The target was a spore coat U domain-containing protein from Gammaproteobacteria: MNGKRFVVLLSMFTGFLYGEQAQDVSEISIQIAQGCVLDNGSGGHAFGTINFGEHSNLLNGVNAISSIGNGSIGFRCSPNLSFRVELGNGQNATGSNRQLLNSTTNQLIPYQLFQDAARSLVWDSNNAVTGTANGKQKWLTIYGAISPQASTPSAGQYRDSVEVLLVF

The starting binder was a 120-residue nanobody: EVQLVESGGGVVQPGGSLRLSCAASGFDFDDFTMSWVRQAPGKGPEWVSSIYDDGDITLYADSVKGRFTISRDNSKNTLYLQMNSLRPEDTALYYCAKEGGYYGGGFDYSSQGTLVTVSS

In silico complex, binder last:
């Protein structure tokens, strides 16, 4: 077998005098393994917030779309690896029904997250986005919707947090 | 100007197959998610399938999952829909759509579509 290895010597300088050196042999190696990582494009996992915006009522509902830095999910997998991306139901759900919470009033606004722009496929742990990786950074768009609401909710800020799970 | 031209529709018997094509121009096809939408007589538009810009992620409505396959050829600026095991309820005008990205997540389409009729 071709067992040639390139060895890089790291010299440790043990003093500020030029007449002393210590040398040893250190093996430099790398192992490449198949896998996936969540990656915001800078080596981190912060993907930001999907913002439905400001509204005085929700009579016609509201849609939102993620973007890079504002909720879109970034990841990278080894080429040809199958992957599955799940979303949690959030921290304010009733069963599988997602809700935004006003923490001051405890009022809730139901909402949903979808895989597609037509908002036909719910995105949750049972309804995941799947695919086969090509080795490149990938960004998934999340499509959000608040259905029409007959009653205007109390004024204030409504929030939720949703977990992302990348399975491979 | 975005232009989408569908072809490949026709009349088939139940259980048959058709392959639809959509020739795209007027935008950078490689940068956009593309979709198929259908409209049956007397009904509103129904989303059928979407494919991500590089083809690695495909999405299907439950009604067509396992029977339809979306694909794209970015070198030809062309979107495809392979429809197998066709049923009478698949009868509709089929058109392709570019994801528009405007507020609300709508689709850019102004094409005439291609008619698929599934009947005995």
């Amino acid at each position: 077998m071709n067992g040639k290895r390139f060895v890089v010597l790291l010299s440790m300088f043990t003093g500020f005098l030029y007449g002393e050196q210590a040398q040893d042999v250190s093996e430099i190696s790398i192992q490449i393994a198949q896998g996936c990582v969540l990656d915001n494009g800078s080596g981190g996992h912060a993907f930001g917030t999907i913002n439905f915006g400001e509204h005085s009522n929700l009579l016609n509902g509201v849609n939102a779309i993620s973007s890079i830095g504002n909720g879109s999910i970034g990841f990278r997998c080894s080429p040809n690896l199958s992957f599955r991306v799940e979303l949690g139901n959030g921290q304010n759900a009733t069963g599988s029904n997602r809700q935004l919470l006003n923490s001051t009033t405890n009022q809730l606004i139901p909402y949903q997250l979808f895989q597609d722009a037509a908002r036909s496929l719910v995105w949750d742990s049972n309804n995941a986005v799947t695919g086969t990786a090509n080795g490149k950074q990938k960004w998934l768009t999340i499509y959000g919707a608040i259905s029409p609401q007959a009653s205007t909710p109390s004024a204030g800020q409504y929030r939720d947090s949703v977990e992302v799970l990348l399975v491979f | 100007e975005v232009q989408l031209v569908e072809s490949g529709g026709g009349v088939v018997q139940p259980g048959g197959s058709l392959r639809l094509s959509c020739a795209a121009s007027g935008f950078d096809f490689d940068d956009f998610t593309m979709s198929w939408v259908r409209q049956a007589p007397g009904k509103g538009p129904e989303w059928v399938s979407s494919i991500y810009d590089d083809g690695d992620i495909t999405l299907y409505a439950d009604s067509v999952k396992g029977r339809f396959t979306i694909s794209r050829d970015n070198s030809k600026n062309t979107l495809y829909l392979q429809m197998n095991s066709l049923r009478p309820e698949d009868t509709a005008l089929y058109y392709c759509a570019k994801e528009g990205g405007y507020y609300g997540g709508g689709f850019d389409y102004s094409s005439q579509g291609t008619l698929v009729t599934v009947s005995s």

Residues are numbered sequentially along each chain, without an antibody numbering scheme. The site combined a surface of target strands with the loop from Q115 to L121. On the strand side, the binder's CDR2 gathered D53, D54 and D56 around target K138, with Y52 and I57 packed nearby. The target loop rested against the binder's W47 and L59 and against E99 and F107 of CDR3. All structures and outcomes here came from computation, and no affinity was measured. Each design was built on, and compared with, the best so far, the incumbent.

The Y103R variant was predicted to bind on par with the starting design, which remained the incumbent. This CDR3 tyrosine had no consistent contact with the target, and the arginine only grazed target I65 and S67. The added charge apparently found no useful partner.

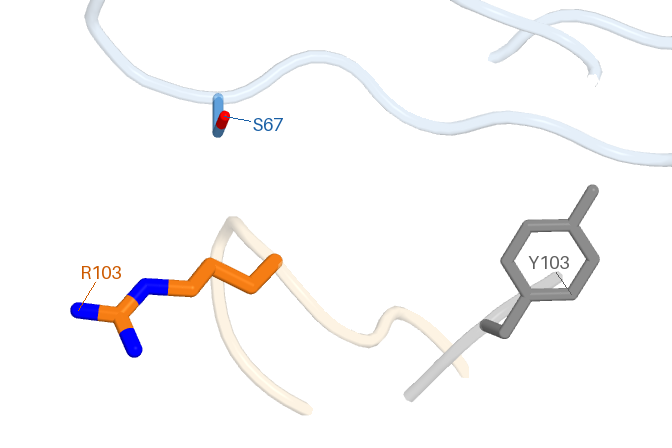
Y103R near target S67, with the old binder laid onto the new pose, the old side chain in gray, the new one in orange and the target in blue. Each close-up shows one of several predicted models, with close polar atoms joined by dashes; the discussion ignores those that don't recur across predictions.

E99M was flagged as a possible loss of predicted affinity and was dropped. At the base of CDR3, the glutamate had lain against target A117 and Y143 and hydrogen-bonded to the latter. Methionine kept only the A117 contact. It has similar reach but is a poor hydrogen-bond acceptor, which suggested that the polar tip mattered.

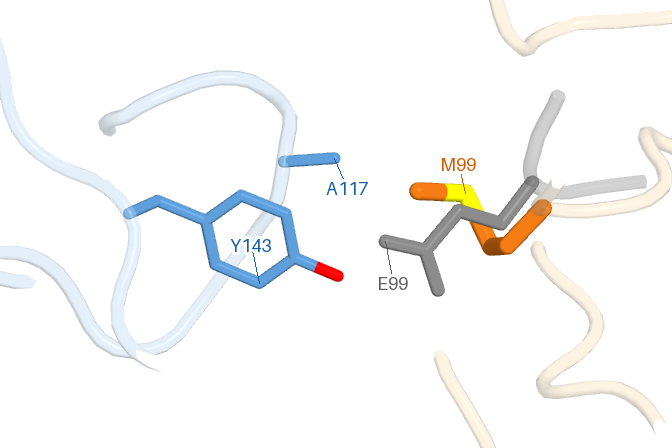
E99M with target A117 and Y143.

The computed consequence of D54N was weakened binding, so the aspartate stayed. It had made a hydrogen bond to target N134 and a salt bridge with target K138, whereas asparagine offered just a hydrogen bond to the lysine. Since the two side chains are almost the same size, the missing charge was the likely cause.

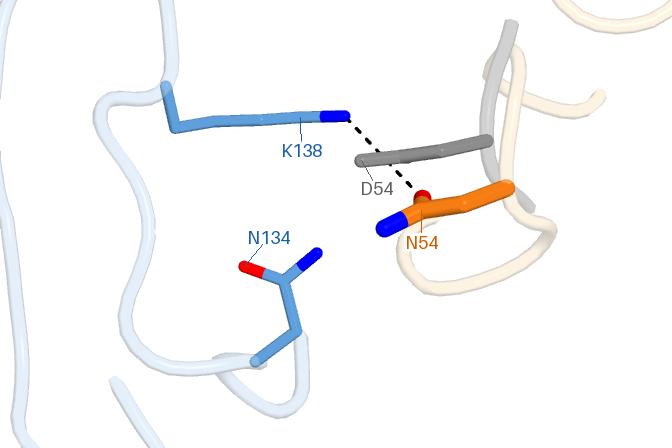
D54N with target N134 and K138.

The L59H change seemed to hurt badly in the prediction and was discarded. The leucine, on the strand leaving CDR2, had sat against target Q115 and D116. The variant could not be placed reliably on the target, so I could only infer that a flat, polar imidazole was a poor substitute for a branched hydrocarbon.

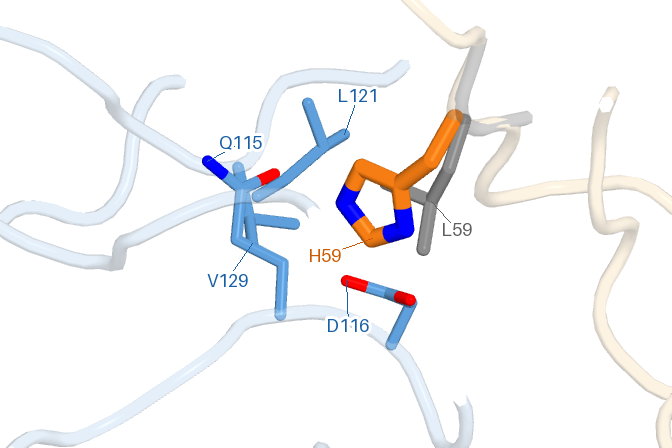
L59H laid onto the earlier design's pose, with target Q115, D116, L121 and V129.

The Y52I variant was expected to bind far more weakly than the incumbent and was set aside. The CDR2 tyrosine had lain across target K138 and L140 and hydrogen-bonded to the backbone of target T141. With isoleucine, no dependable binding mode emerged. A short, beta-branched side chain presumably could not cover the surface that the ring had.

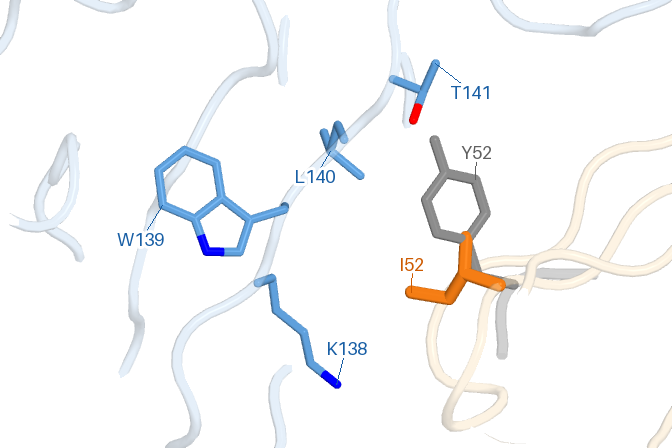
Y52I beside target K138, W139, L140 and T141.

Y52M drew a flag for a large predicted loss of affinity, and the tyrosine again stayed. Methionine preserved the contacts with target K138 and L140 but lost the bond to the T141 backbone. Hydrophobic contact alone therefore seemed insufficient, although these designs could not separate the value of the ring from that of its hydroxyl.

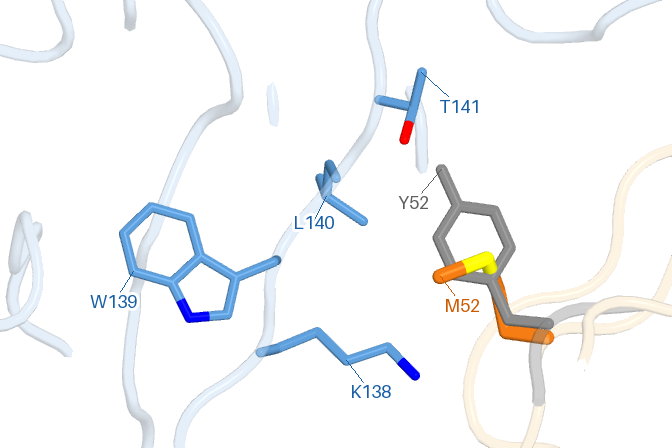
Y52M beside target K138, W139, L140 and T141.

For D54E, the modelled consequence was stronger binding, and this design became the incumbent. Glutamate made the same hydrogen bond to target N134 and the same salt bridge with target K138, so the contacts did not explain the gain. The extra methylene may have let the carboxylate reach both more comfortably, while keeping the charge that asparagine had given up.

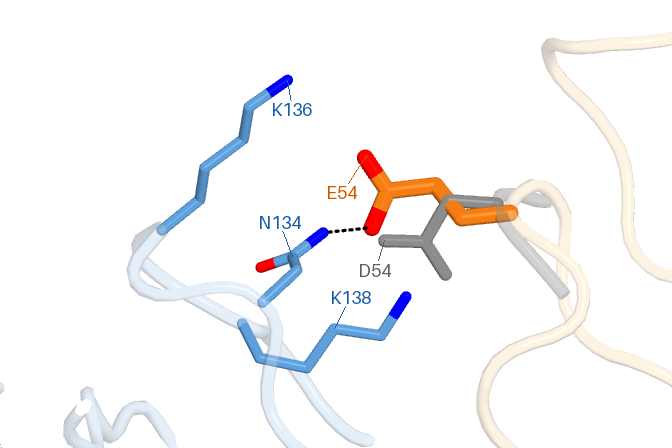
D54E with target N134, K136 and K138.

The D56P+E99D changes appeared to do severe harm to predicted binding, and neither was kept. Binder D56 had lain against target K138 and formed a salt bridge with it, while E99 had engaged target A117 and Y143. The variant gave no trustworthy pose. Proline removes a charge and constrains the backbone, and aspartate shortens the reach toward Y143, but either or both could have been responsible.

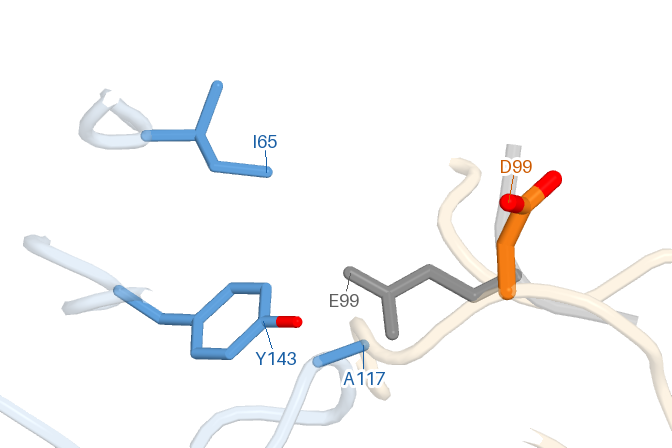
E99D, with the variant laid onto the earlier design's pose, near target I65, A117 and Y143.

The T33K+Y102W variant was predicted to bind more strongly than the incumbent and replaced it. Neither original residue had touched the target consistently. The new CDR1 lysine hydrogen-bonded to target T141, while the CDR3 tryptophan merely brushed target I65. Meanwhile, binder Y52 and D53 lost their contacts with target K138, and binder I57 lost target V129. The new hydrogen bond was a plausible source of the gain, but neither change was tried alone.

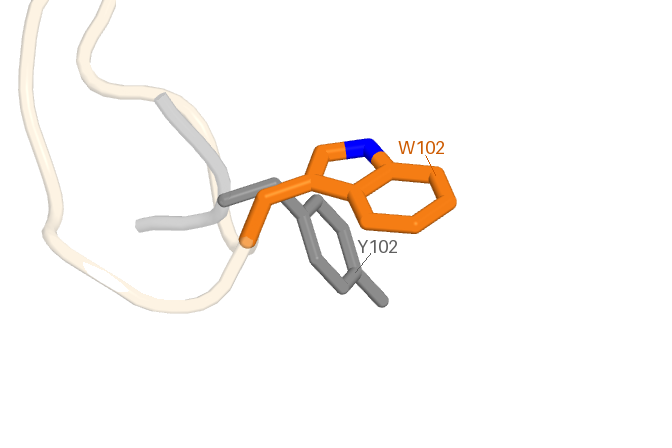
Y102W, with no target residue close enough to be drawn.

G106E was flagged as a possible gain in predicted affinity and was carried forward. The CDR3 glycine had only skimmed target A117 and R119. Glutamate laid its side chain against target I65 and formed a salt bridge with R119, probably exploiting a charge that had gone unpaired by the binder. Elsewhere, binder K33 now bonded to target Y143, and Y52 and D53 regained target K138. Binder E99 stopped packing against Y143 but kept its hydrogen bond. Y52 lost its bond to the target T141 backbone, hinting that its ring mattered more than that bond.

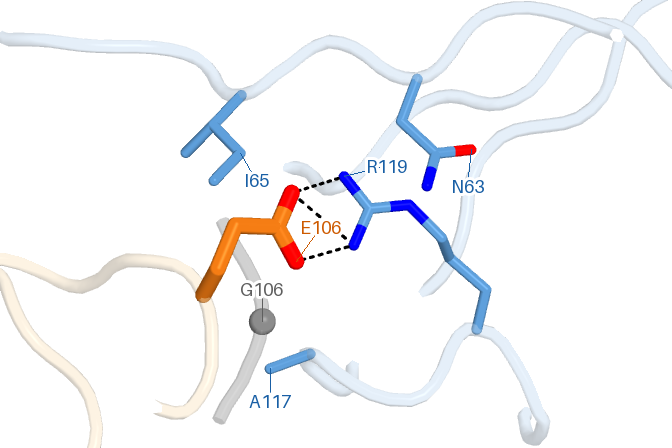
G106E with target N63, I65, A117 and R119.

The predicted consequence of K33W+Y103S was greatly weakened binding, and the incumbent stood. Tryptophan touched target T141 but gave up the lysine's hydrogen bond to target Y143. Binder Y103, idle at the start, had by now settled against target I68 and W139, and serine lost that packing while retaining the backbone hydrogen bond to T141. Binder Y52 also came away from target K138. Each change removed a plausible anchor, so the loss could not be assigned to one.

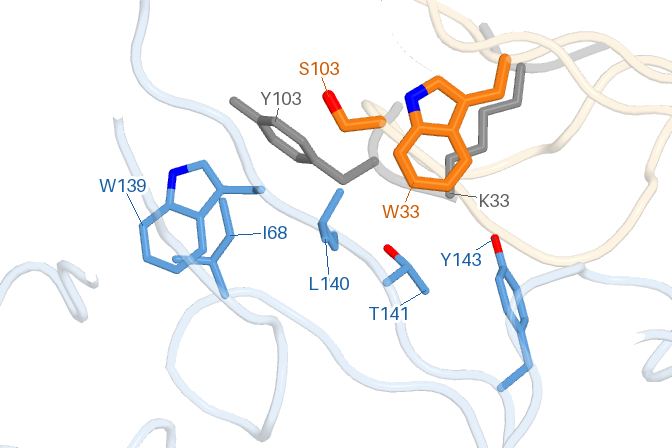
K33W+Y103S with target I68, W139, L140, T141 and Y143.

The L59Y change seemed to hurt computed binding a great deal and was rejected. Tyrosine kept the leucine's contacts with target Q115 and D116 and added L121, and binder Y52 recovered its bond to the target T141 backbone. These contacts did not account for the result. Taken with the histidine design, it suggested that rings bearing polar groups suited this spot poorly.

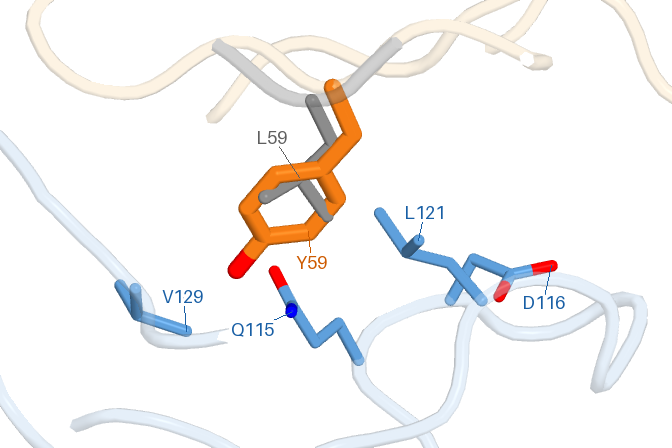
L59Y with target Q115, D116, L121 and V129.

The E99Y variant was expected to show much weaker binding than the incumbent and went no further. Like methionine, tyrosine stayed against target A117 but made no hydrogen bond to target Y143. The backbone of binder G105 picked up Y143, while binder Y52 lost target K138 and binder L59 lost target D116. The position appeared to need a carboxylate held at glutamate's length.

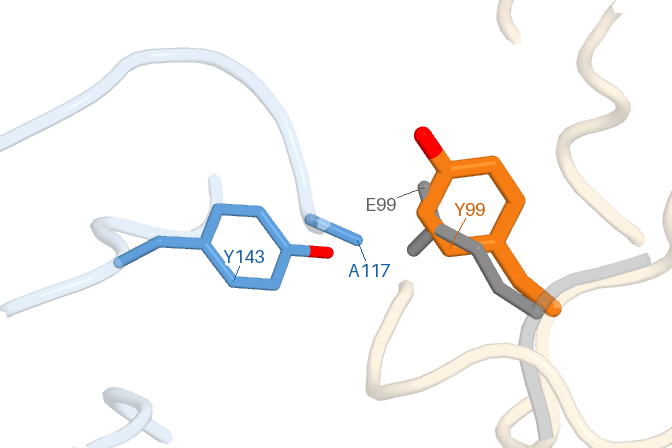
E99Y with target A117 and Y143.

I57H raised a flag for a steep fall in predicted affinity, so the isoleucine was retained. In the incumbent, this CDR2 residue nestled against target F83, V129 and K138, a largely nonpolar patch if one includes the lysine's stem. The histidine variant had no reliable placement. Burying a polar ring there was probably costly.

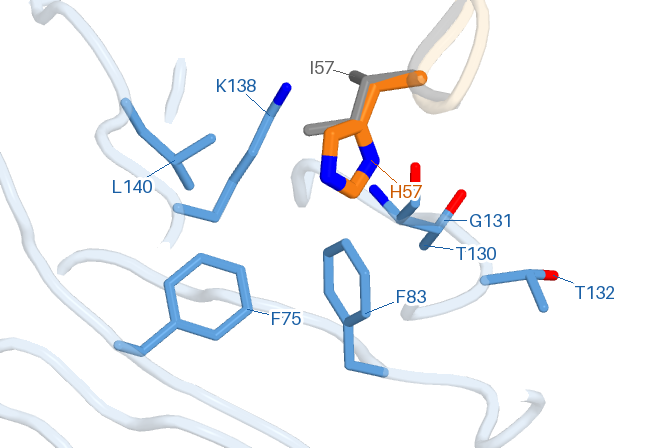
I57H laid onto the earlier design's pose, with target residues including F83, T130, K138 and L140.

The modelled consequence of G104R was weaker binding, and the change was dropped. The CDR3 glycine had lightly touched target T141 and Y143, whereas the arginine made a backbone hydrogen bond to target R119. Binder Y52 regained its bond to T141 and E99 its packing against Y143, but K33 lost its bond to Y143 and Y103 left target I68 and W139. A large side chain may have rearranged the loop at its neighbours' expense.

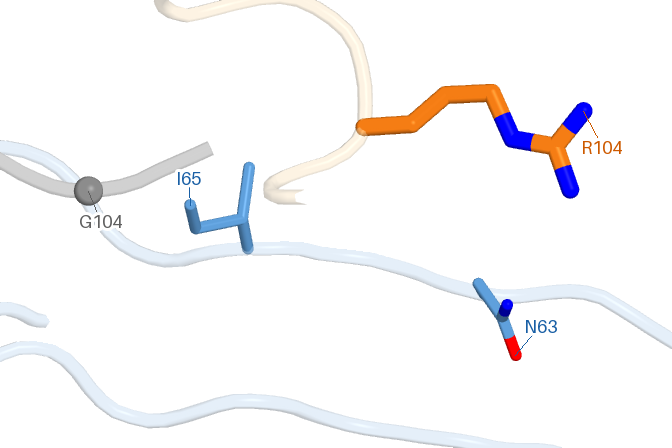
G104R, with the old binder laid onto the new pose, near target N63 and I65.

The F107W change appeared very damaging in the prediction and was not kept. The phenylalanine, late in CDR3, had rested on target A117 and A118, while tryptophan held no lasting contact. Binder K33 again lost target Y143 and Y103 lost target I68 and W139, although Y52 regained its bond to target T141. The larger indole presumably did not fit against the alanines and disturbed the loop.

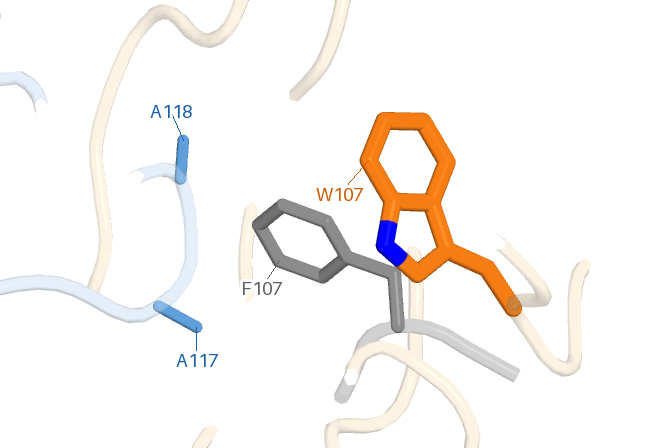
F107W with target A117 and A118.

The best design overall was T33K+D54E+Y102W+G106E, with a confidently modelled interface and far better predicted binding than the start: EVQLVESGGGVVQPGGSLRLSCAASGFDFDDFKMSWVRQAPGKGPEWVSSIYDEGDITLYADSVKGRFTISRDNSKNTLYLQMNSLRPEDTALYYCAKEGGWYGGEFDYSSQGTLVTVSS

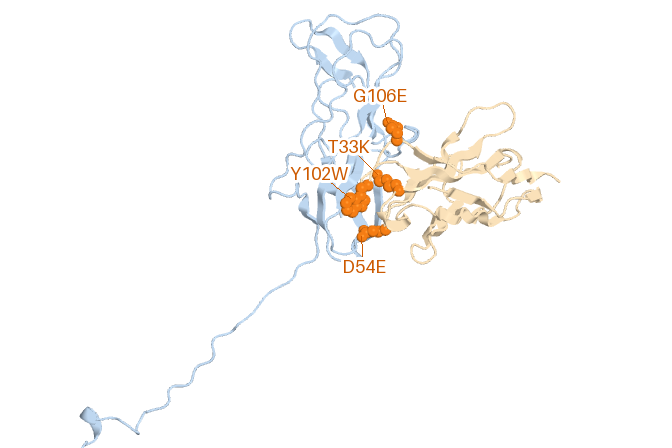
The final complex, with the target in pale blue, the binder in pale orange and the side chains that differ from the start as orange spheres.

Taken together, the predictions favored a binder that met the target's positive charges with acids: D53, E54 and D56 around target K138, and E106 against target R119. At binder position 54, glutamate did better than aspartate, and the neutral amide did worse. They also favored hydrogen-bonding partners for target Y143, namely binder E99 and probably K33, although the lysine was never tested alone. Its companion change, Y102W, had no clear role in the final interface.

The packing positions seemed to need particular shapes: Y52 over target K138 and L140, aliphatic I57 against target F83 and V129, L59 beside target Q115 and D116, and F107 on the target's paired alanines. Binder W47, which was never varied, lay along the target loop, and Y103 came to cover target I68 and W139. The predictions argued against neutral residues at binder positions 54 and 99, nonaromatic replacements at 52, polar rings at 57 and 59, and added bulk at 104 and 107.